A lone tryptophan near the C-terminus marked one end of the site on the target, a bacterial citrate lyase acyl carrier protein. Beside it ran a helix whose hydrophobic face was bordered by charged side chains.

Target sequence: MEILNNAIAGTLESSDAQVQVFPQKGELNIHVESSVMNQYGRQIKLTAENTLKQLGVTEGKLIIIDKGALECTLKARIECAVFRSCGQSETNIPWEVL

Starting minibinder, 87 residues: NRPVREVKKAIKFLIKMLKKSNIKQAKKAIKFLKKQKVSKLVKKLKKLVSKMMLIVDLLFAPKLSKSKTRKLIKEFEKVAKKAIKAN

Co-folded model of the target and the binder:
Amino acid sequence: MEILNNAIAGTLESSDAQVQVFPQKGELNIHVESSVMNQYGRQIKLTAENTLKQLGVTEGKLIIIDKGALECTLKARIECAVFRSCGQSETNIPWEVL
Amino acid sequence: NRPVREVKKAIKFLIKMLKKSNIKQAKKAIKFLKKQKVSKLVKKLKKLVSKMMLIVDLLFAPKLSKSKTRKLIKEFEKVAKKAIKAN
């Protein structure tokens, strides 16, 4: 999949994460801010990297603002933001590989 | 197993609310799921819960057609049935 438009998913509420995605050529850039950065920052970034790899996303910028989201919540927010960034073609969601 | 049972109860309620097009109650059920001890669940059930969270997030898009809404609710029911049957 390819990030073609700006998109956002999730909230800044407790136990959630807000994920913003932006088109960017040449690389994949993931910026993480977290209320638990020292303890979970590496795990948050790893979850984001693995989720994007599963979606086949190789280019773009992600800004993740984490308020203590569980891994399954963060995965869902990243997936939603990526699908929204693809525009009207989000009807071909690969449910089997998610 | 108490965490699995609570997650399954929330899933059943969420199915009911989505079938009634009760967005407000569905949002409450999702909030409850986000706070459960999902990290204690087996890997299979965790994946199914994550997929259900994605589907509900897509359902709450502000410009969603009725056709896309029906497709997402059907996929949600499929995933939810698997989660309810999981041990």
């Amino acid at each position: 999949m390819e990030i073609l438009n700006n998109a956002i998913a999730g909230t800044l509420e407790s136990s959630d994460a807000q994920v913003q995605v932006f088109p960017q050529k040449g690389e994949l850039n993931i910026h993480v801010e977290s209320s638990v950065m020292n303890q979970y920052g590496r795990q948050i970034k790893l979850t984001a990297e693995n989720t994007l790899k599963q979606l086949g996303v190789t280019e773009g910028k992600l800004i993740i603002i984490d308020k203590g989201a569980l891994e399954c919540t963060l995965k869902a927010r990243i997936e939603c933001a990526v699908f929204r960034s693809c525009g009207q073609s989000e009807t071909n969601i690969p449910w089997e590989v998610l | 197993n108490r965490p699995v049972r609570e997650v399954k109860k929330a899933i059943k309620f969420l199915i009911k609310m989505l079938k009634k097009s009760n967005i407000k109650q569905a949002k409450k059920a999702i909030k409850f799921l986000k706070k459960q001890k999902v990290s204690k669940l087996v890997k299979k059930l965790k994946k199914l819960v994550s997929k259900m969270m994605l589907i509900v997030d897509l359902l709450f898009a502000p410009k969603l057609s009725k056709s896309k809404t029906r497709k997402l609710i059907k996929e949600f029911e499929k995933v939810a049935k698997k989660a309810i049957k999981a041990n």

All structures and binding outcomes described here were computed, and none was measured.

At the start, the binder's third helix supplied most of the interface. Its Ser50 and Met53 met target Cys72, Leu54 and Leu58 lay along the hydrophobic face, and Asp57 paired with target Arg77. From the fourth helix, Leu72 and Glu75 rested against the target's tryptophan, Trp95. Each variant was built on and compared with the working design, the best one up to that point.

The first variant, with histidine in place of Leu54 and isoleucine in place of Leu58, ranked worse. Leu54 had nestled among target Ala76, Glu79, Cys80, Phe83 and Trp95, while Leu58 touched Cys80. The variant could not be placed reliably on the target. A polar ring may have suited this largely hydrophobic patch poorly, although the altered branching at position 58 could also have contributed.

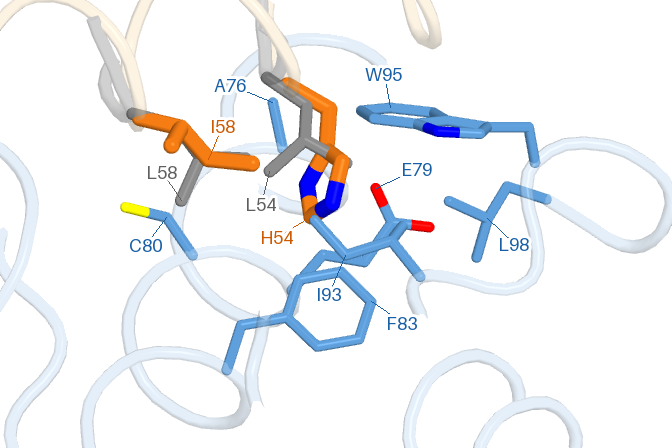
Histidine in place of Leu54 and isoleucine in place of Leu58 on the earlier pose, with old side chains gray, new ones orange and target residues, including Cys80, Phe83 and Trp95, blue. The close-ups each come from a single predicted structure, whose polar contacts are dashed; some don't hold up in repeat predictions, and the text doesn't count them.

Aspartate in place of Lys34, with isoleucine in place of Lys47, was predicted to be neutral. On the second helix, Lys34 had paired with target Asp16 while sitting near the like charge of Arg77. The aspartate paired with Arg77 instead, plausibly an even trade. Position 47 gave up only a glancing contact with target Leu98. Neither substitution was kept.

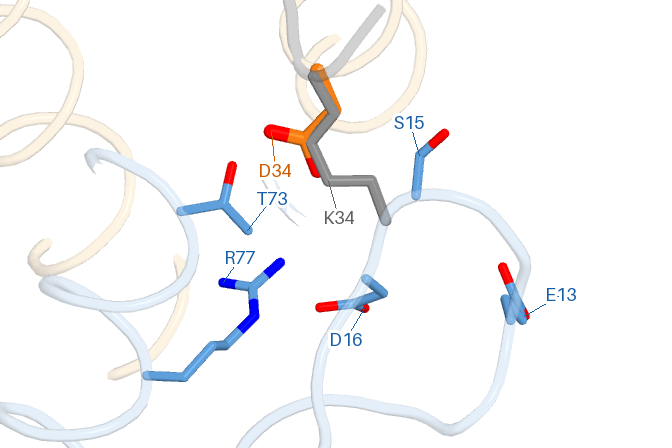
Aspartate in place of Lys34, with target Glu13, Asp16 and Arg77.

Arginine in place of Lys51 and lysine in place of Leu54 were together expected to reduce affinity. Lys51 had hydrogen-bonded to the backbone of target Trp95 and leaned on Leu98. No convincing complex emerged. Burying a charge at position 54 seemed the likelier cause, but the two substitutions were not separated.

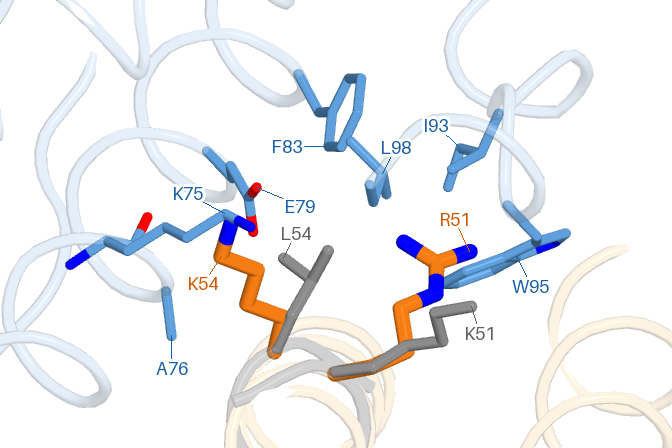
Lysine in place of Leu54 and arginine in place of Lys51, laid onto the earlier pose beside target Phe83, Trp95 and Leu98.

Glutamate in place of Gln25 ranked far better and entered the working design. Neither side chain made a lasting target contact from this loop, so the effect appeared indirect. On the binder's first helix, Phe13 now lay against target Asp16 and Thr73, and Lys16 formed a salt bridge with target Glu13. Meanwhile, binder Lys34 left target Asp16 and Arg77, and binder Val38 left target Leu70. A negative charge in so lysine-rich a binder may have changed how its helices settled.

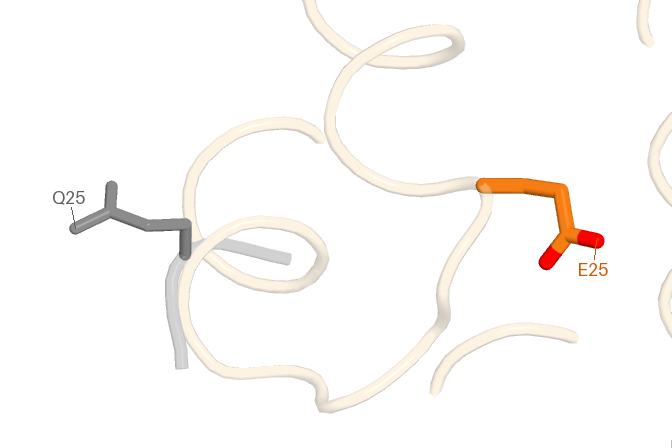
Glutamate in place of Gln25, with the old binder laid onto the new pose and no target residue near enough to draw.

With isoleucine in place of Val49 and tyrosine in place of Lys63, the design was less likely to bind, by the model. Neither original residue had engaged the target. Ile49 just grazed target Cys72, and Tyr63, in a loop, found no partner. The new contacts of binder Phe13 and Lys16 disappeared as Lys34 returned to the interface, which may explain the setback.

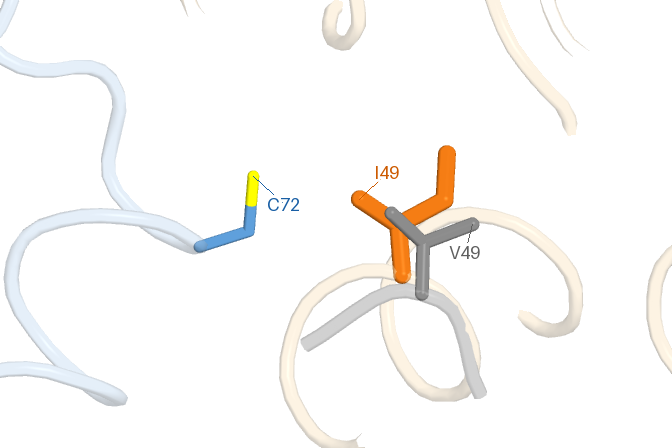
Isoleucine in place of Val49, near target Cys72.

Isoleucine in place of Met53 was predicted to be deleterious. Methionine had covered target Cys72 and Thr73, whereas the shorter, branched isoleucine touched Cys72 and Ala76. Binder Phe13 and Lys16 again lost their contacts and Lys34 rejoined target Asp16, so the cost may have lain in the wider arrangement more than in local packing.

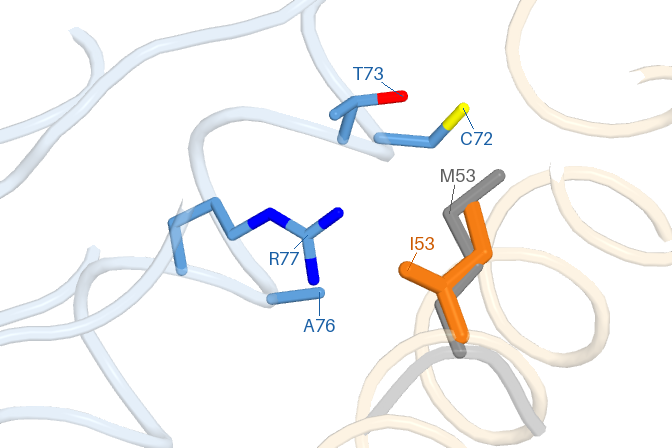
Isoleucine in place of Met53, with target Cys72, Thr73 and Ala76.

Combining asparagine in place of Leu41 with isoleucine in place of Met53 also ranked worse. Loop position 41 had no persistent target contact before or after, and position 53 exchanged target Cys72 and Thr73 for Ala76 alone. Binder Lys37 reached target Leu70, but Phe13 and Lys16 once more gave way to Lys34.

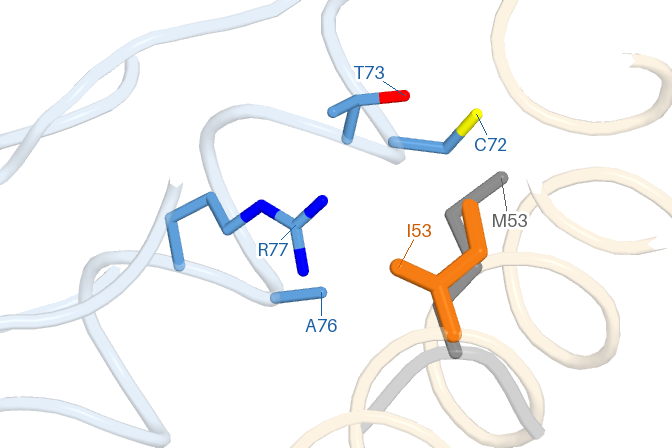
Isoleucine in place of Met53, beside target Cys72, Thr73, Ala76 and Arg77.

Threonine in place of Ser50 and valine in place of Leu54 were predicted to be very harmful as a pair. Ser50 had sat against target Cys72 and hydrogen-bonded to its backbone, and Leu54 had reached target Phe83 and Trp95. The model found no dependable binding mode. Valine may have been too short for the patch, and both new residues branch at the beta carbon, which helices tend to disfavor.

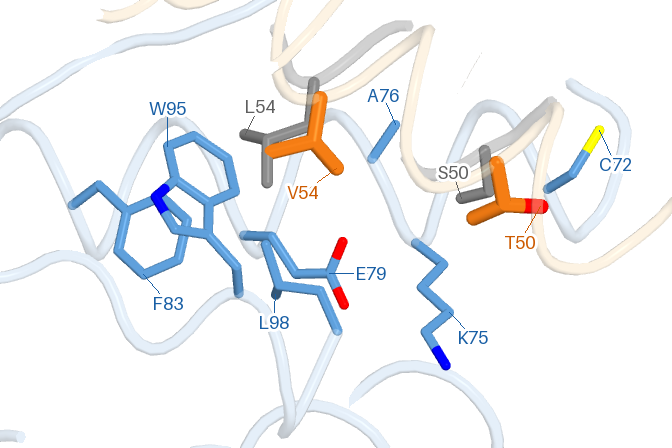
Valine in place of Leu54 and threonine in place of Ser50, with target Cys72, Phe83 and Trp95.

Glutamine in place of Leu45 ranked far worse. This third-helix position held no steady contact with the target in either form, so direct contacts did not explain the result. Binder Phe13 and Lys16 disengaged while Lys34 and Val38 resumed their starting contacts. Perhaps the leucine had supported the binder's own hydrophobic packing.

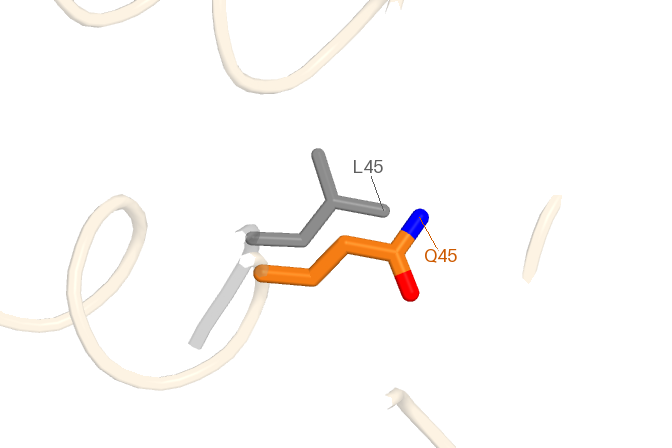
Glutamine in place of Leu45, with no target residue close enough to show.

Tried alone, isoleucine in place of Val49 was expected to reduce affinity. The larger side chain brushed target Cys72, where valine had made no stable contact. The binder shifted, losing the Phe13 and Lys16 contacts and bringing Lys34 to target Glu13 and Asp16. One added carbon thus lowered the ranking without the earlier tyrosine at position 63.

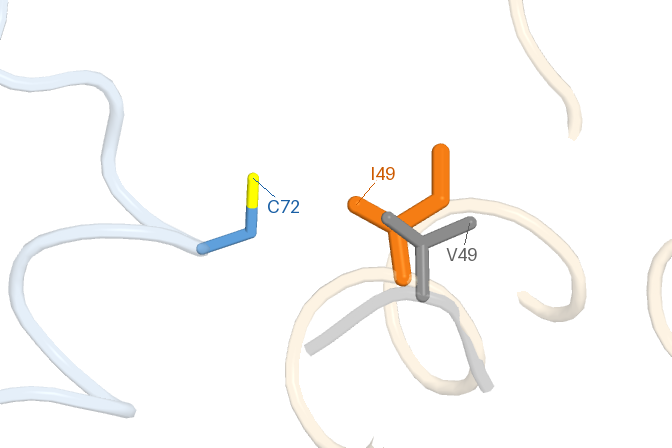
Isoleucine in place of Val49, alongside target Cys72.

Asparagine in place of Lys68 was predicted to be harmless, but offered no gain and was not kept. From the fourth helix, lysine had rested on target Thr91. Asparagine instead hydrogen-bonded to the backbone of target Glu90 and touched Ile93. The pose shifted, again trading binder Phe13 and Lys16 for Lys34. That exchange therefore did not always lower the ranking, and here the new contacts may have compensated.

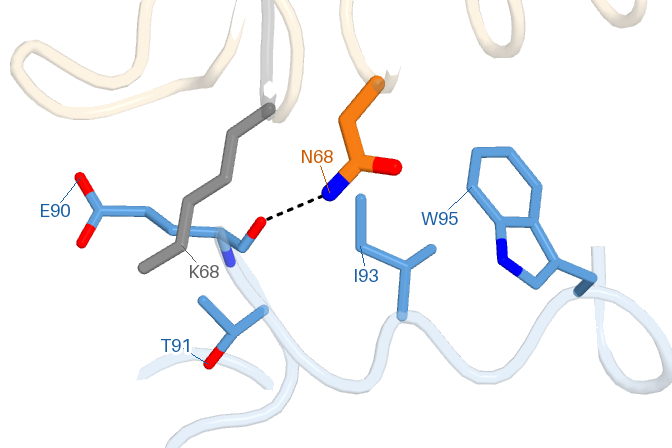
Asparagine in place of Lys68, with target Glu90, Thr91 and Ile93.

The variant carrying aspartate in place of Glu6 and asparagine in place of Leu58 was much less likely to bind, by the model. Glu6 had only skimmed target Leu70, while Leu58 had covered target Cys80. With no trustworthy pose to inspect, the likelier explanation was a polar amide on the hydrophobic face, though the first-helix substitution could not be excluded.

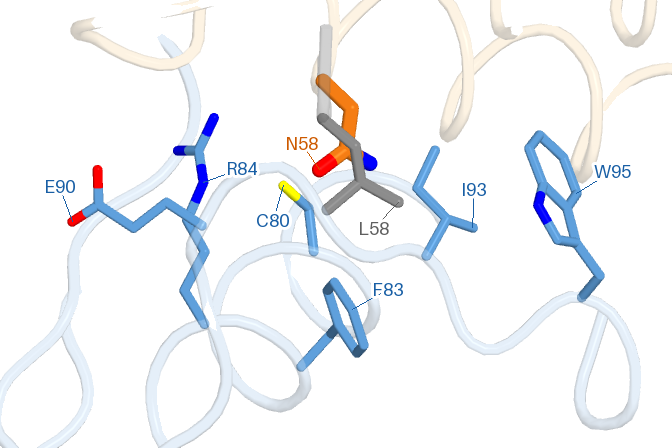
Asparagine in place of Leu58, near target Cys80, Phe83 and Arg84.

Asparagine in place of Asp57, together with aspartate in place of Lys78, was predicted to be strongly deleterious. Asp57 had formed salt bridges with target Arg77 and Arg84, and Lys78 with target Glu96. The variant had no well-defined position on the target. Neutralizing one charge and reversing the other would have removed these pairings, and either could have mattered.

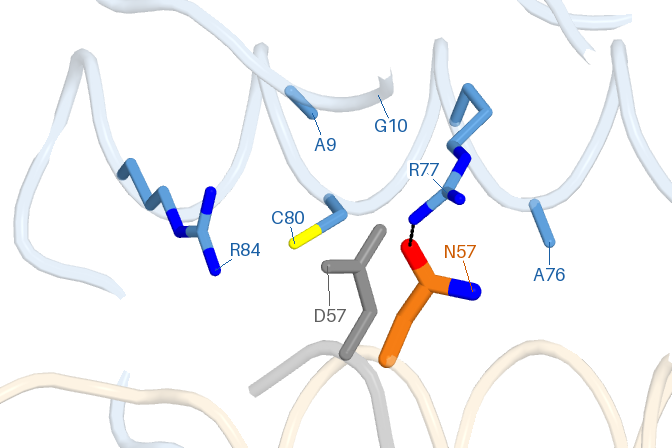
Asparagine in place of Asp57, with target Arg77, Cys80 and Arg84.

Isoleucine in place of Lys9 plus glutamine in place of Met53 ranked far worse. Lys9 had made only marginal contact with target Leu70, whereas Met53 lay over target Cys72 and Thr73. No reliable complex was predicted. Glutamine is close to methionine in length but polar, suggesting a need for hydrophobicity at position 53, although its effect was not isolated.

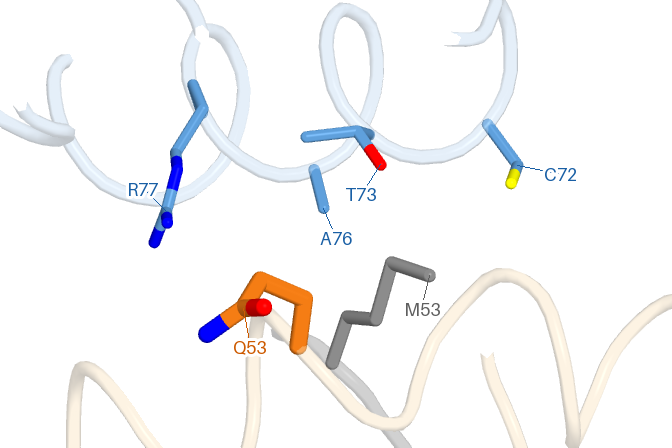
Glutamine in place of Met53, beside target Cys72 and Thr73.

Isoleucine in place of both Gln36 and Met53 was expected to enhance affinity greatly, and both substitutions were carried forward. Position 53 again traded target Thr73 for Ala76 while keeping Cys72. This time binder Phe13 stayed engaged, although Lys16 lost its salt bridge. Since Ile53 alone had ranked worse on the same working design, Ile36 made the difference, at least in its company. Loop position 36 held no steady target contact before or after, so it may have acted through the binder's own conformation.

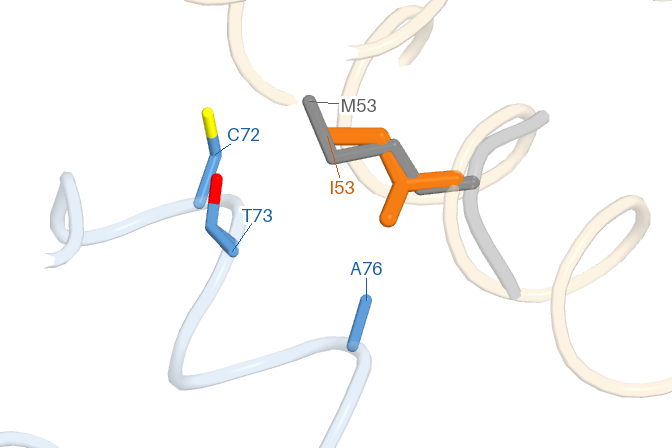
Isoleucine in place of Met53, shown against target Cys72, Thr73 and Ala76.

Arginine in place of Leu54 with glycine in place of Leu72 was predicted to be severely harmful. Both leucines had touched target Trp95, and the model could no longer settle on a pose. Arginine probably brought a bulky charge into the hydrophobic patch, while glycine removed a packing side chain and may have loosened the fourth helix.

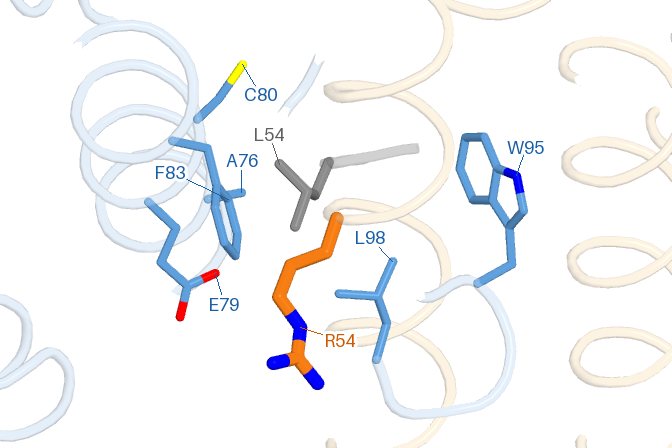
Arginine in place of Leu54, among target Ala76, Glu79, Phe83 and Trp95.

Phenylalanine in place of Ala10 and arginine in place of Asp57 made binding far less likely, by the model. Ala10 had lightly touched target Leu70 and Cys72, and Asp57 had bridged target Arg77 and Arg84. No credible pose remained. A third arginine would be expected to repel those two, and the large ring at position 10 may have added crowding.

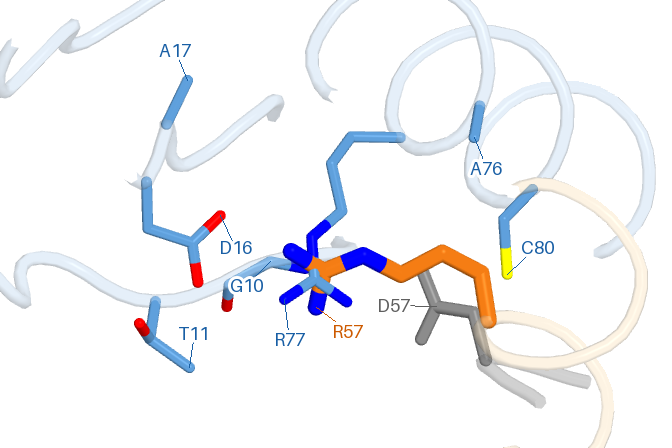
Arginine in place of Asp57, laid onto the earlier pose near target Asp16, Arg77 and Cys80.

Asparagine in place of Leu41 with lysine in place of Glu75 was predicted to be beneficial, and both were kept. Glu75 had rested on target Trp95, whereas lysine lay against the terminal Leu98 and hydrogen-bonded to its backbone. Binder Leu54 gained target Leu98, Leu58 gained Phe83 while leaving Glu90, and Lys68 bonded to the backbone of Thr91. Binder Lys51 and Ile55 released Trp95. A positive side chain plausibly suited the target's acidic tail, but position 41, though still without a target partner, may have shared the credit.

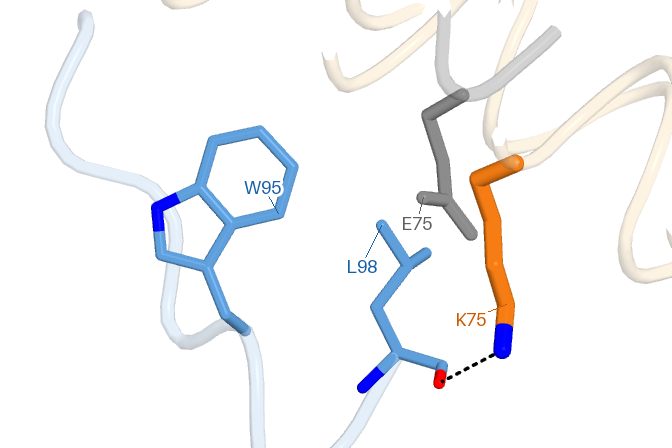
Lysine in place of Glu75, with target Trp95 and Leu98.

That variant was the best overall and ranked far better than the start, with a confidently predicted interface. It carried Glu25, Ile36, Asn41, Ile53 and Lys75.

Final sequence: NRPVREVKKAIKFLIKMLKKSNIKEAKKAIKFLKKIKVSKNVKKLKKLVSKMILIVDLLFAPKLSKSKTRKLIKKFEKVAKKAIKAN

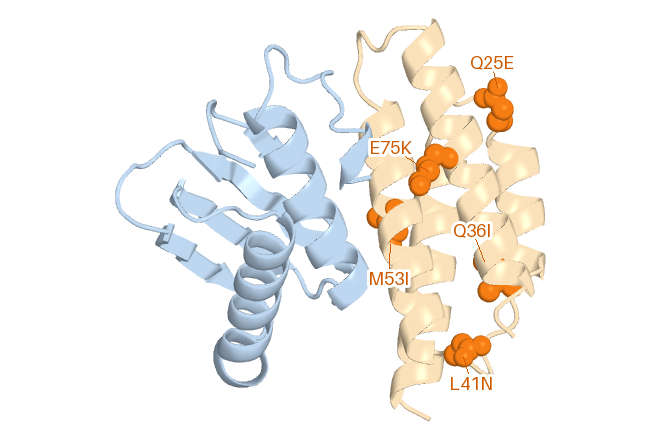
The whole final complex, with the target pale blue, the binder pale orange and side chains that differ from the start as orange spheres.

The predictions favored a binder whose third helix laid hydrophobic side chains along the target's helix: leucine at 54 against Ala76, Glu79, Cys80 and Phe83, leucine at 58 against Cys80 and Phe83, and a nonpolar residue at 53 beside Cys72. Isoleucine served better there only when accompanied by binder Ile36. Flanking this core, the favored designs kept a small hydrogen-bonding serine at 50 for the backbone of target Cys72, and aspartate at 57 for target Arg77 and Arg84.

At one edge, the preferred arrangement set binder Phe13 against target Asp16 and Thr73, with binder Lys20 and Lys46 pairing with target Glu13 and Glu71, respectively. At the other, binder Lys68, Leu72 and Lys75 held the target's tail around Trp95 through packing and backbone hydrogen bonds.

The predictions disfavored polar or charged residues at binder positions 53, 54 and 58, a shorter side chain at 54, and loss of the negative charge at 57, although all of that evidence came from paired substitutions. Single substitutions argued against glutamine at 45 and isoleucine at 49. Both large predicted gains involved loop residues without steady target contacts, Glu25 and Ile36, so the positions that may orient the helices deserved as much attention as those facing the target.